Shaping a nanobody against a bacterial VapC toxin

The starting design is a nanobody that sits on a helix of its target, a bacterial VapC family toxin from a type II toxin-antitoxin system. Every structure and outcome here is a computed prediction, untested by experiment. Residues are numbered sequentially along each chain, not by an antibody scheme.

Target: MRKVLIDTNMYSAFKRGNKDIVSAFQHIDYIGINIVVLAELYAGFKGSKKENSNRIELESFINSPRVHFINNDMDTADFYAQIFNSLKKKGTPIPTNDIWIAASALQNGLALFTLDKHFQYVDGLILK

Starting design: EVQLLESGGGLVQPGGSLRLSCAASGRTFNILAMGWFRQAPGKGREFVATILRFLGTTYYGDSVKGRFTISRDNSKNTAYLQMNSLRAEDTAVYYCAALTKPTDDIDSPASYDYWGQGTQVTVSS

The predicted pose of the binder on its target:
Amino acid sequence: MRKVLIDTNMYSAFKRGNKDIVSAFQHIDYIGINIVVLAELYAGFKGSKKENSNRIELESFINSPRVHFINNDMDTADFYAQIFNSLKKKGTPIPTNDIWIAASALQNGLALFTLDKHFQYVDGLILK
Amino acid sequence: EVQLLESGGGLVQPGGSLRLSCAASGRTFNILAMGWFRQAPGKGREFVATILRFLGTTYYGDSVKGRFTISRDNSKNTAYLQMNSLRAEDTAVYYCAALTKPTDDIDSPASYDYWGQGTQVTVSS
């Protein structure tokens, strides 16, 4: 799959220079990053002496031609509700922010590139 | 190369307002932030404000917080500085600057790779 959405941990692993992840990114034509991931990154940047450089590094990443910012909308909310209820019925809850990220991936027809195995419980979500 | 062109300076009475513009041209794709520094006679360059290009995060020098507002229009590669409630101590040459690399020192002139020629702002009764 040449089009993906990434989560917060995948961004962090890429920035740390994980060789397998950096190599995988070289073959991806479209990298989506959702507003919820930005919120998590900003929260992590707060209080750090590197907050400014971290924000500017994120600015540089998003300015890349392959990287696309994806906001939430009314349709995202509907996907969220479907995922939430499906996971509840299965007894496999995941963190709320991860439900938003999964909803964004389904809404936009993107595979999710993640290190987090609990996304496997989301029906219809393709994992890279 | 990036070229920066400032405009909008002039003479204004205390309490007045001015709006500065800085248009970027050339190889602008590497610009991560645009901002303003000012230099009064006999002084070093003082940080005024900076805005991140895509994410829109703003930073202000302590002496201008609440009075100055930085904004941008990415379709024109232009940053704007709205200066309200101007005071005599705001009198300076205002320089536009562009930042192309991550830094922890957003308020340091050394962090900025490209500079305009400056525009004079004079606040006098």

At one end of the site, the binder's CDR3 meets target Lys50 and Ser53. In the middle, CDR1 and CDR3 rest on target Ile56. CDR2 runs along the helix to target Ile62 and Asn63, and its backbone hydrogen bonds to target Glu59. Each mutant is made from, and compared with, the best design so far, called the parent. Replacements always refer to the binder.

We begin with L55R+K101R. Binder Leu55 lies against target Leu58, Glu59 and Ile62, while binder Lys101 only grazes target Ile56. Predicted affinity falls sharply, and no reliable bound structure emerges. A charge probably suits the nonpolar patch under binder position 55 poorly, though the two replacements cannot be separated.

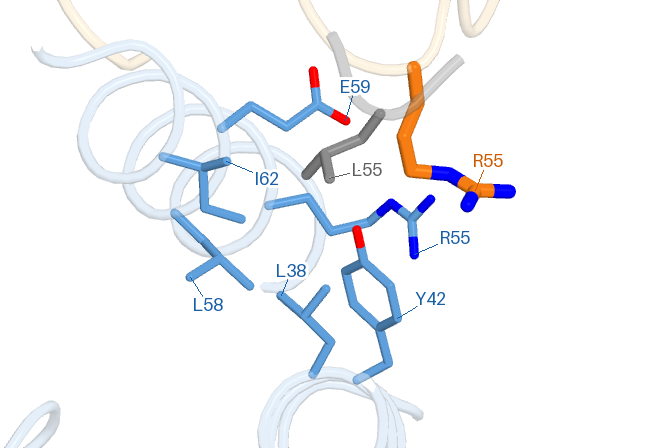
L55R near target Leu58, Glu59 and Ile62, with the old side chain gray, the new one orange and target residues blue. In every panel, a dashed line is a polar contact in that particular model; the text follows the consensus of the predictions, so the two can differ.

In T57S+L99I+P102G, binder Thr57 starts with a hydrogen bond to target Arg55. Binder Leu99 and Pro102 both touch target Ile56, and the proline also reaches target Glu57. The result is a large predicted loss, with no dependable placement on the target. Glycine may loosen CDR3, but any of the three could be responsible.

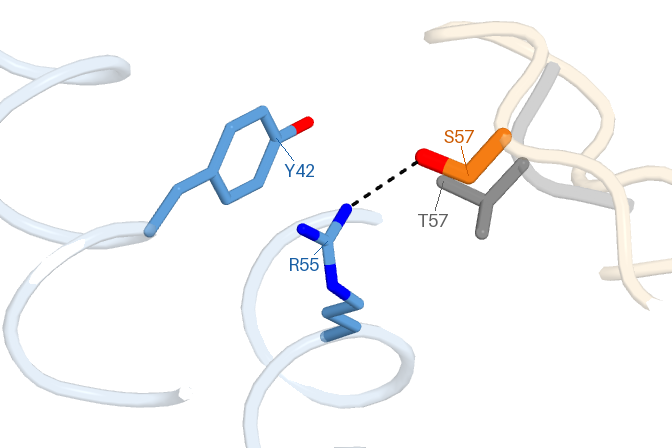
T57S beside target Tyr42 and Arg55.

L52S+L99P+T103S changes binder Leu52, which rests on target Arg55 and Glu59; binder Leu99, on target Ile56; and binder Thr103, which shares a backbone hydrogen bond with target Ser53. This mutant is expected to be a much weaker binder. Its position is uncertain, so lost packing and a proline-strained loop are only possible explanations.

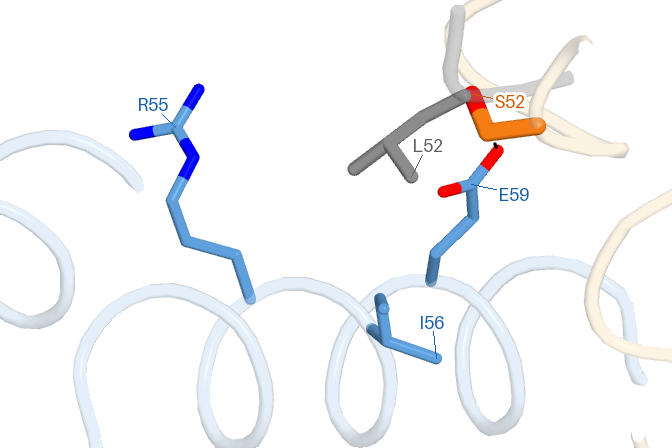
L52S among target Arg55, Ile56 and Glu59.

F54I replaces binder Phe54, which contacts target Glu59 and Asn63 and bonds to the glutamate through its backbone. Predicted affinity rises, and the mutant becomes the parent. Isoleucine keeps those contacts and adds target Ile62, while binder Arg53 gains a hydrogen bond to target Asn63. The compact, branched side chain seems to fit the helix better than the ring.

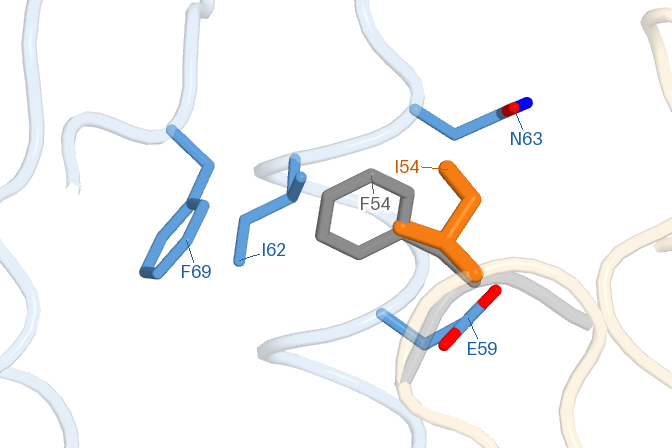
F54I with target Glu59, Ile62, Asn63 and Phe69.

I54Y+T103Y+D104T alters that isoleucine and part of CDR3. In this parent, binder Thr103 brushes target Ser53 and Ile56, and binder Asp104 forms a salt bridge with target Lys50 and a hydrogen bond with target Ser53. The combination is predicted to weaken binding greatly and gives no trustworthy complex. Crowding by the rings or removal of the salt bridge could each contribute.

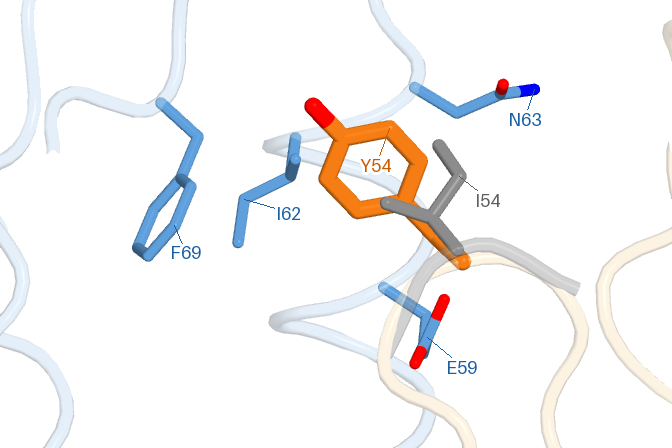
I54Y with target Glu59, Ile62, Asn63 and Phe69.

S111N changes binder Ser111, a CDR3 residue with no lasting target contact. Predicted affinity is about the same, and the parent stays. Asparagine makes no lasting contact either, which probably explains the indifference.

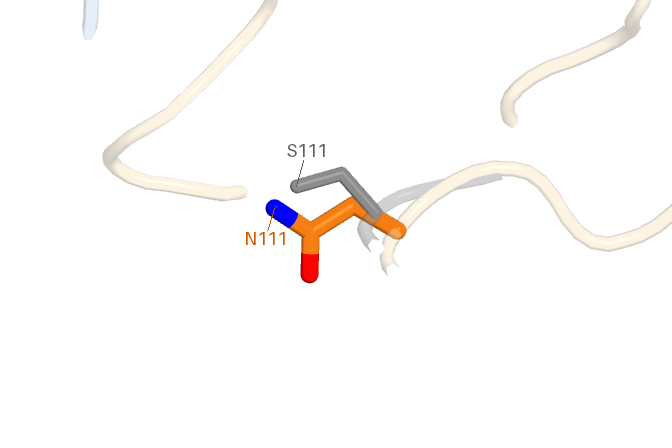
S111N, with no target residue near enough to draw.

L52F+T57V+P102V replaces binder Leu52 and Thr57, both against target Arg55, and binder Pro102, against target Ile56 and Glu57. Predicted affinity falls. Binder Phe52 adds a contact with target Ile56, and binder Val102 one with target Ser53, but binder Val57 lacks the hydroxyl for a bond to target Arg55. Despite some gains elsewhere, target Glu59 loses its packing with binder Leu32 and Ile54 and its backbone bond from binder Arg53. The new contacts apparently do not repay those lost.

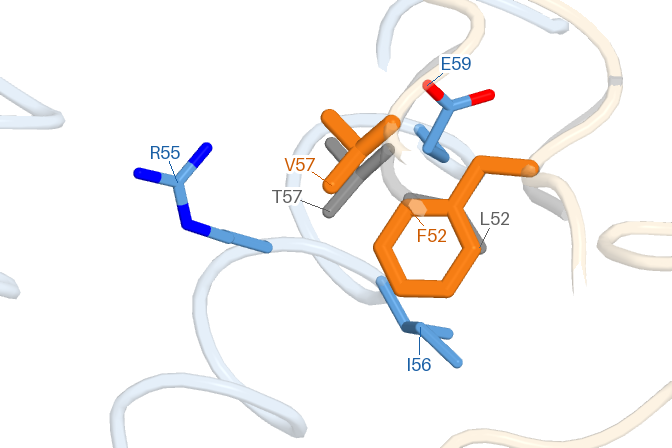
L52F+T57V beside target Arg55, Ile56 and Glu59.

R53E+L55Y changes binder Arg53, which hydrogen bonds to target Glu59 and Asn63, and binder Leu55, seated on target Leu58 and Ile62. There is a steep predicted loss, and the binding arrangement is unresolved. The new glutamate may repel target Glu59, or tyrosine may fit the leucine's site badly.

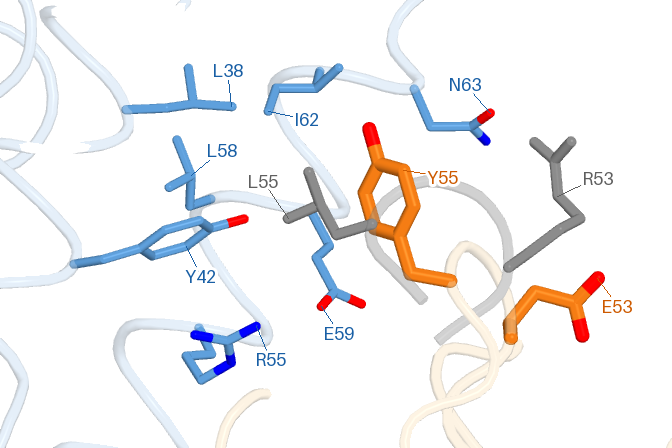
R53E+L55Y near target Leu58, Glu59, Ile62 and Asn63.

In K101E+D104Q, binder Lys101 begins without a stable contact, while binder Asp104 engages target Lys50 and Ser53. The pair is predicted to strengthen binding and is carried forward with F54I. Binder Glu101 only skims target Ile56. Binder Gln104 gives up the salt bridge but hydrogen bonds to the backbone of target Lys49, Asn52 and Ser53 and lies against Lys50 and Asn52. Binder Leu32 also regains target Ile56. A longer, neutral side chain that both donates and accepts hydrogen bonds plausibly suits this junction of loop and helix, though neither replacement is tested alone.

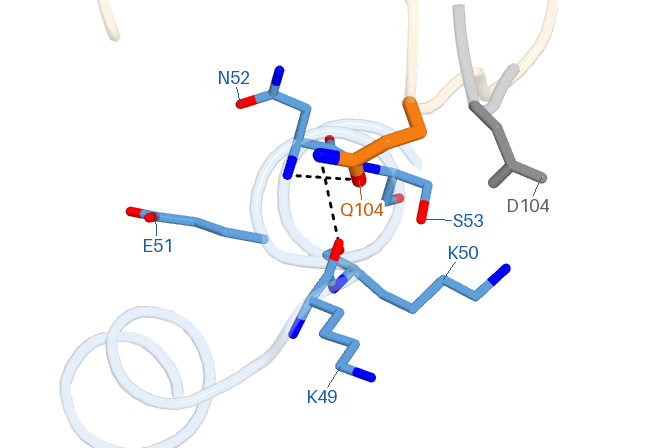
D104Q beside the target stretch from Lys49 to Ser53.

Y59W+P102A+Q104L replaces that glutamine, along with binder Tyr59, lightly touching target Asn52 and Arg55, and binder Pro102, on target Ile56 and Glu57. Predicted affinity holds about level, so the parent is kept. Tryptophan settles against target Asn52 and Arg55 and hydrogen bonds to the former, and alanine retains the proline's contacts. Leucine merely rests on target Ser53, and binder Thr103 loses its backbone bond there. Gains and losses may cancel.

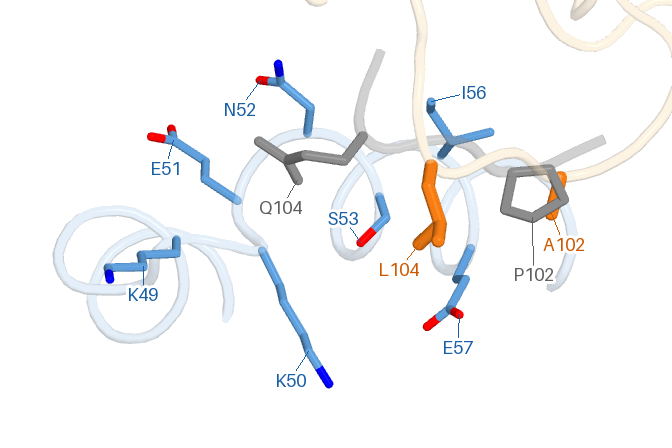
P102A+Q104L near target Lys50, Asn52, Ser53, Ile56 and Glu57.

I54P changes binder Ile54, which touches target Glu59, Ile62 and Asn63 and has a backbone bond to the glutamate. Predicted affinity falls a long way. Proline touches the same residues, but that bond disappears, as do the backbone bonds from binder Arg53 to target Glu59 and binder Phe29 to target Asn63. Proline has no backbone NH to donate and restricts loop shape, which probably outweighs the extra packing gained by binder Leu52 and Leu55.

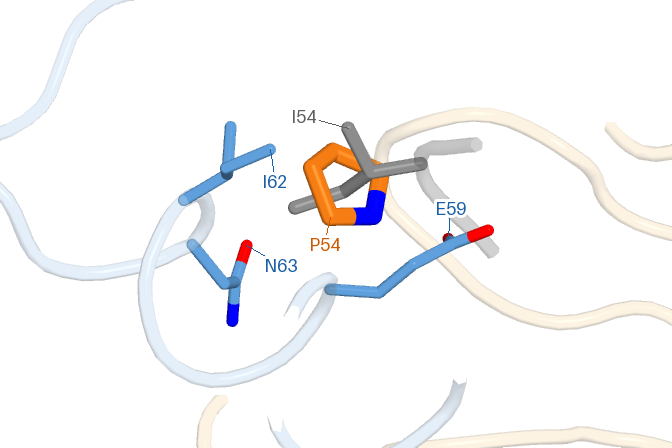
I54P with target Glu59, Ile62 and Asn63.

L32V+T57S+I106R involves binder Leu32, which spans target Ile56, Glu59 and Ser60; binder Thr57, bonded to target Arg55; and binder Ile106, just reaching target Asn52 and Ile56. A far weaker binder is expected, and no credible docked structure is found. Shorter side chains may leave gaps, but there are no contacts to confirm this.

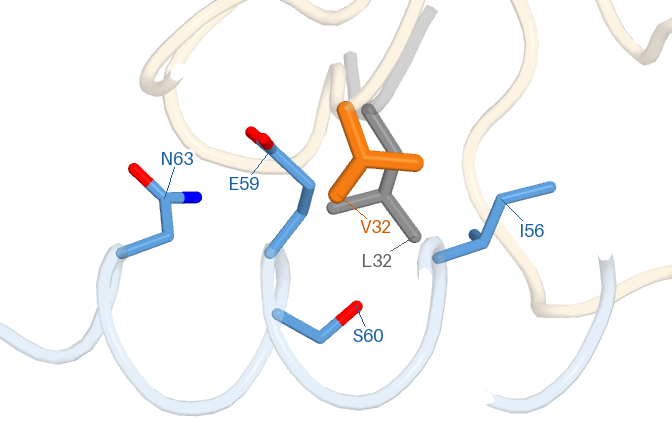
L32V near target Ile56, Glu59, Ser60 and Asn63.

L32H+L55N replaces the same binder Leu32 together with binder Leu55, which covers target Leu58 and Ile62. The predicted loss is large, and the nanobody cannot be placed reliably. Both leucines meet nonpolar target side chains, which polar substitutes probably complement poorly, though their separate effects are unknown.

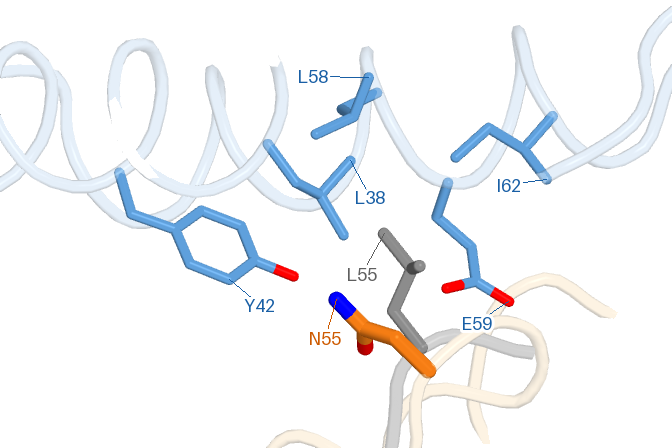
L55N, with the mutant laid onto the parent's pose, near target Leu58, Glu59 and Ile62.

In F29S+N30G+D113A, binder Phe29 starts with a backbone hydrogen bond to target Asn63, while binder Asn30 and Asp113 have no persistent contacts. The outcome is a predicted gain, and all three replacements enter the parent. Serine keeps the backbone bond, glycine just brushes target Asn63, and alanine has no stable contact. These contacts do not explain the gain.

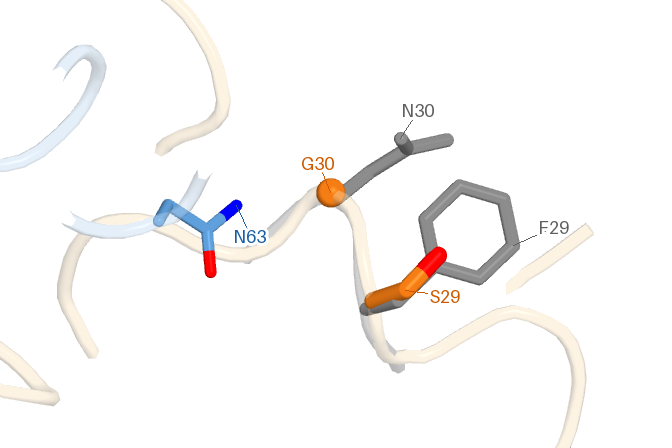
F29S+N30G beside target Asn63.

L55D changes only binder Leu55, lying on target Leu58, Glu59 and Ile62. Predicted affinity falls steeply, with no convincing bound arrangement. Aspartate would bring a negative charge onto a nonpolar patch and next to a glutamate. Together with the arginine, tyrosine and asparagine mutants, this suggests a need for aliphatic packing here.

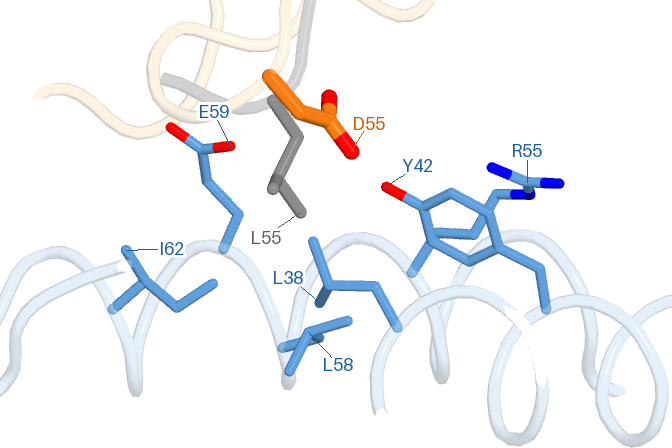
L55D, with the mutant laid onto the parent's pose, near target Leu58, Glu59 and Ile62.

L52Y replaces binder Leu52 where it meets target Arg55 and Glu59. It is predicted to weaken binding severely, and the complex is left undefined. Leucine probably fits against the carbon portions of those charged side chains. The earlier mutant containing phenylalanine still docked, so tyrosine's hydroxyl may add to any cost of the ring.

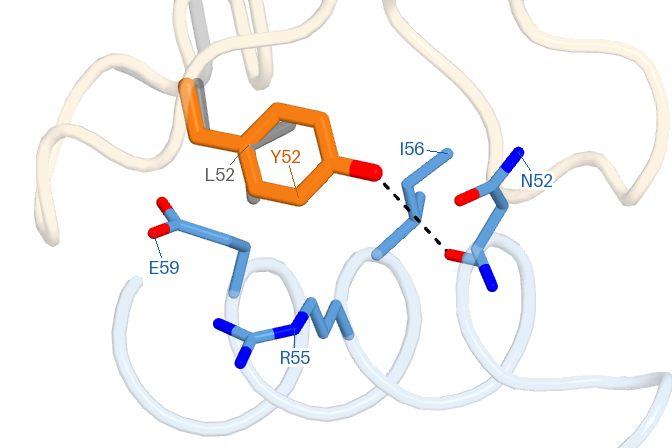
L52Y among target Asn52, Arg55, Ile56 and Glu59.

Y59R changes binder Tyr59, in glancing contact with target Asn52 and Arg55. The result is a predicted loss. Arginine rests on target Asn52 and binder Ile106 gains target Ile56, but binder Leu32 and Pro102 both lose that isoleucine, and the proline also loses target Glu57. Repulsion from target Arg55 may shift the nanobody.

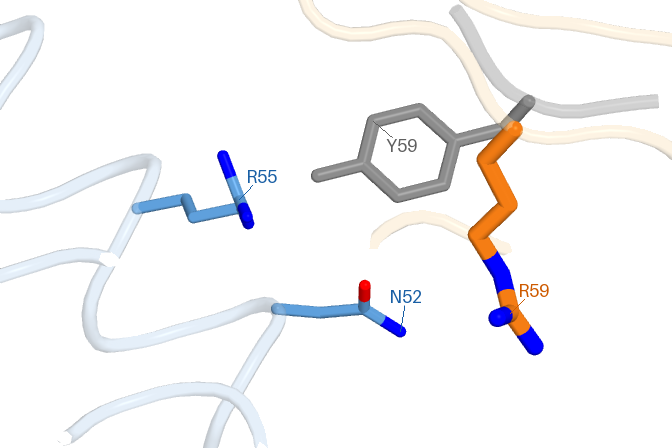
Y59R beside target Asn52 and Arg55.

The best design overall is F29S+N30G+F54I+K101E+D104Q+D113A. Its interface is modelled with confidence, and it is expected to be a much stronger binder than the starting design.

Final design: EVQLLESGGGLVQPGGSLRLSCAASGRTSGILAMGWFRQAPGKGREFVATILRILGTTYYGDSVKGRFTISRDNSKNTAYLQMNSLRAEDTAVYYCAALTEPTQDIDSPASYAYWGQGTQVTVSS

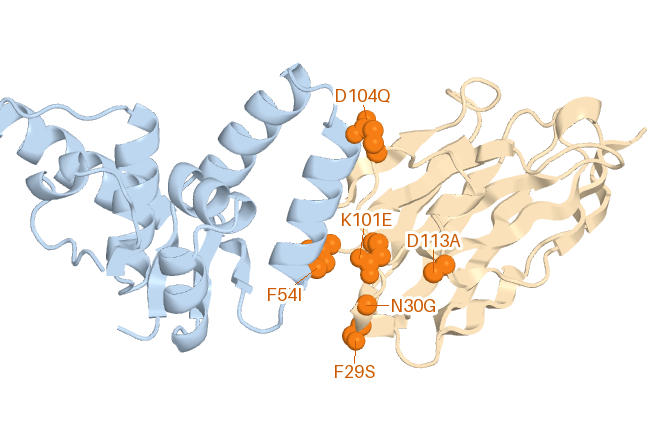
The final complex, with the target pale blue, the binder pale orange and side chains that differ from the start as orange spheres.

The predictions favor a CDR2 whose backbone at positions 53 to 55 hydrogen bonds to target Glu59, with aliphatic side chains around it: binder Leu52 against target Arg55, binder Ile54 and Leu55 against target Ile62, and CDR1 Leu32 against target Ile56. Polar support comes from binder Thr57 bonding to target Arg55, and from binder Arg53 and the backbone of binder Ser29 bonding to target Asn63. In CDR3, the favored design has a compact residue at 102 over target Ile56 and Glu57, a backbone bond from 103 to target Ser53, and glutamine at 104 meeting the target backbone, although this evidence comes from combined replacements.

The single replacements argue most directly against tyrosine at binder position 52, proline at 54, aspartate at 55 and arginine at 59. More broadly, the predictions favor keeping the central leucines nonpolar and preserving the backbone bonds to target Glu59, even where a replacement offers extra packing.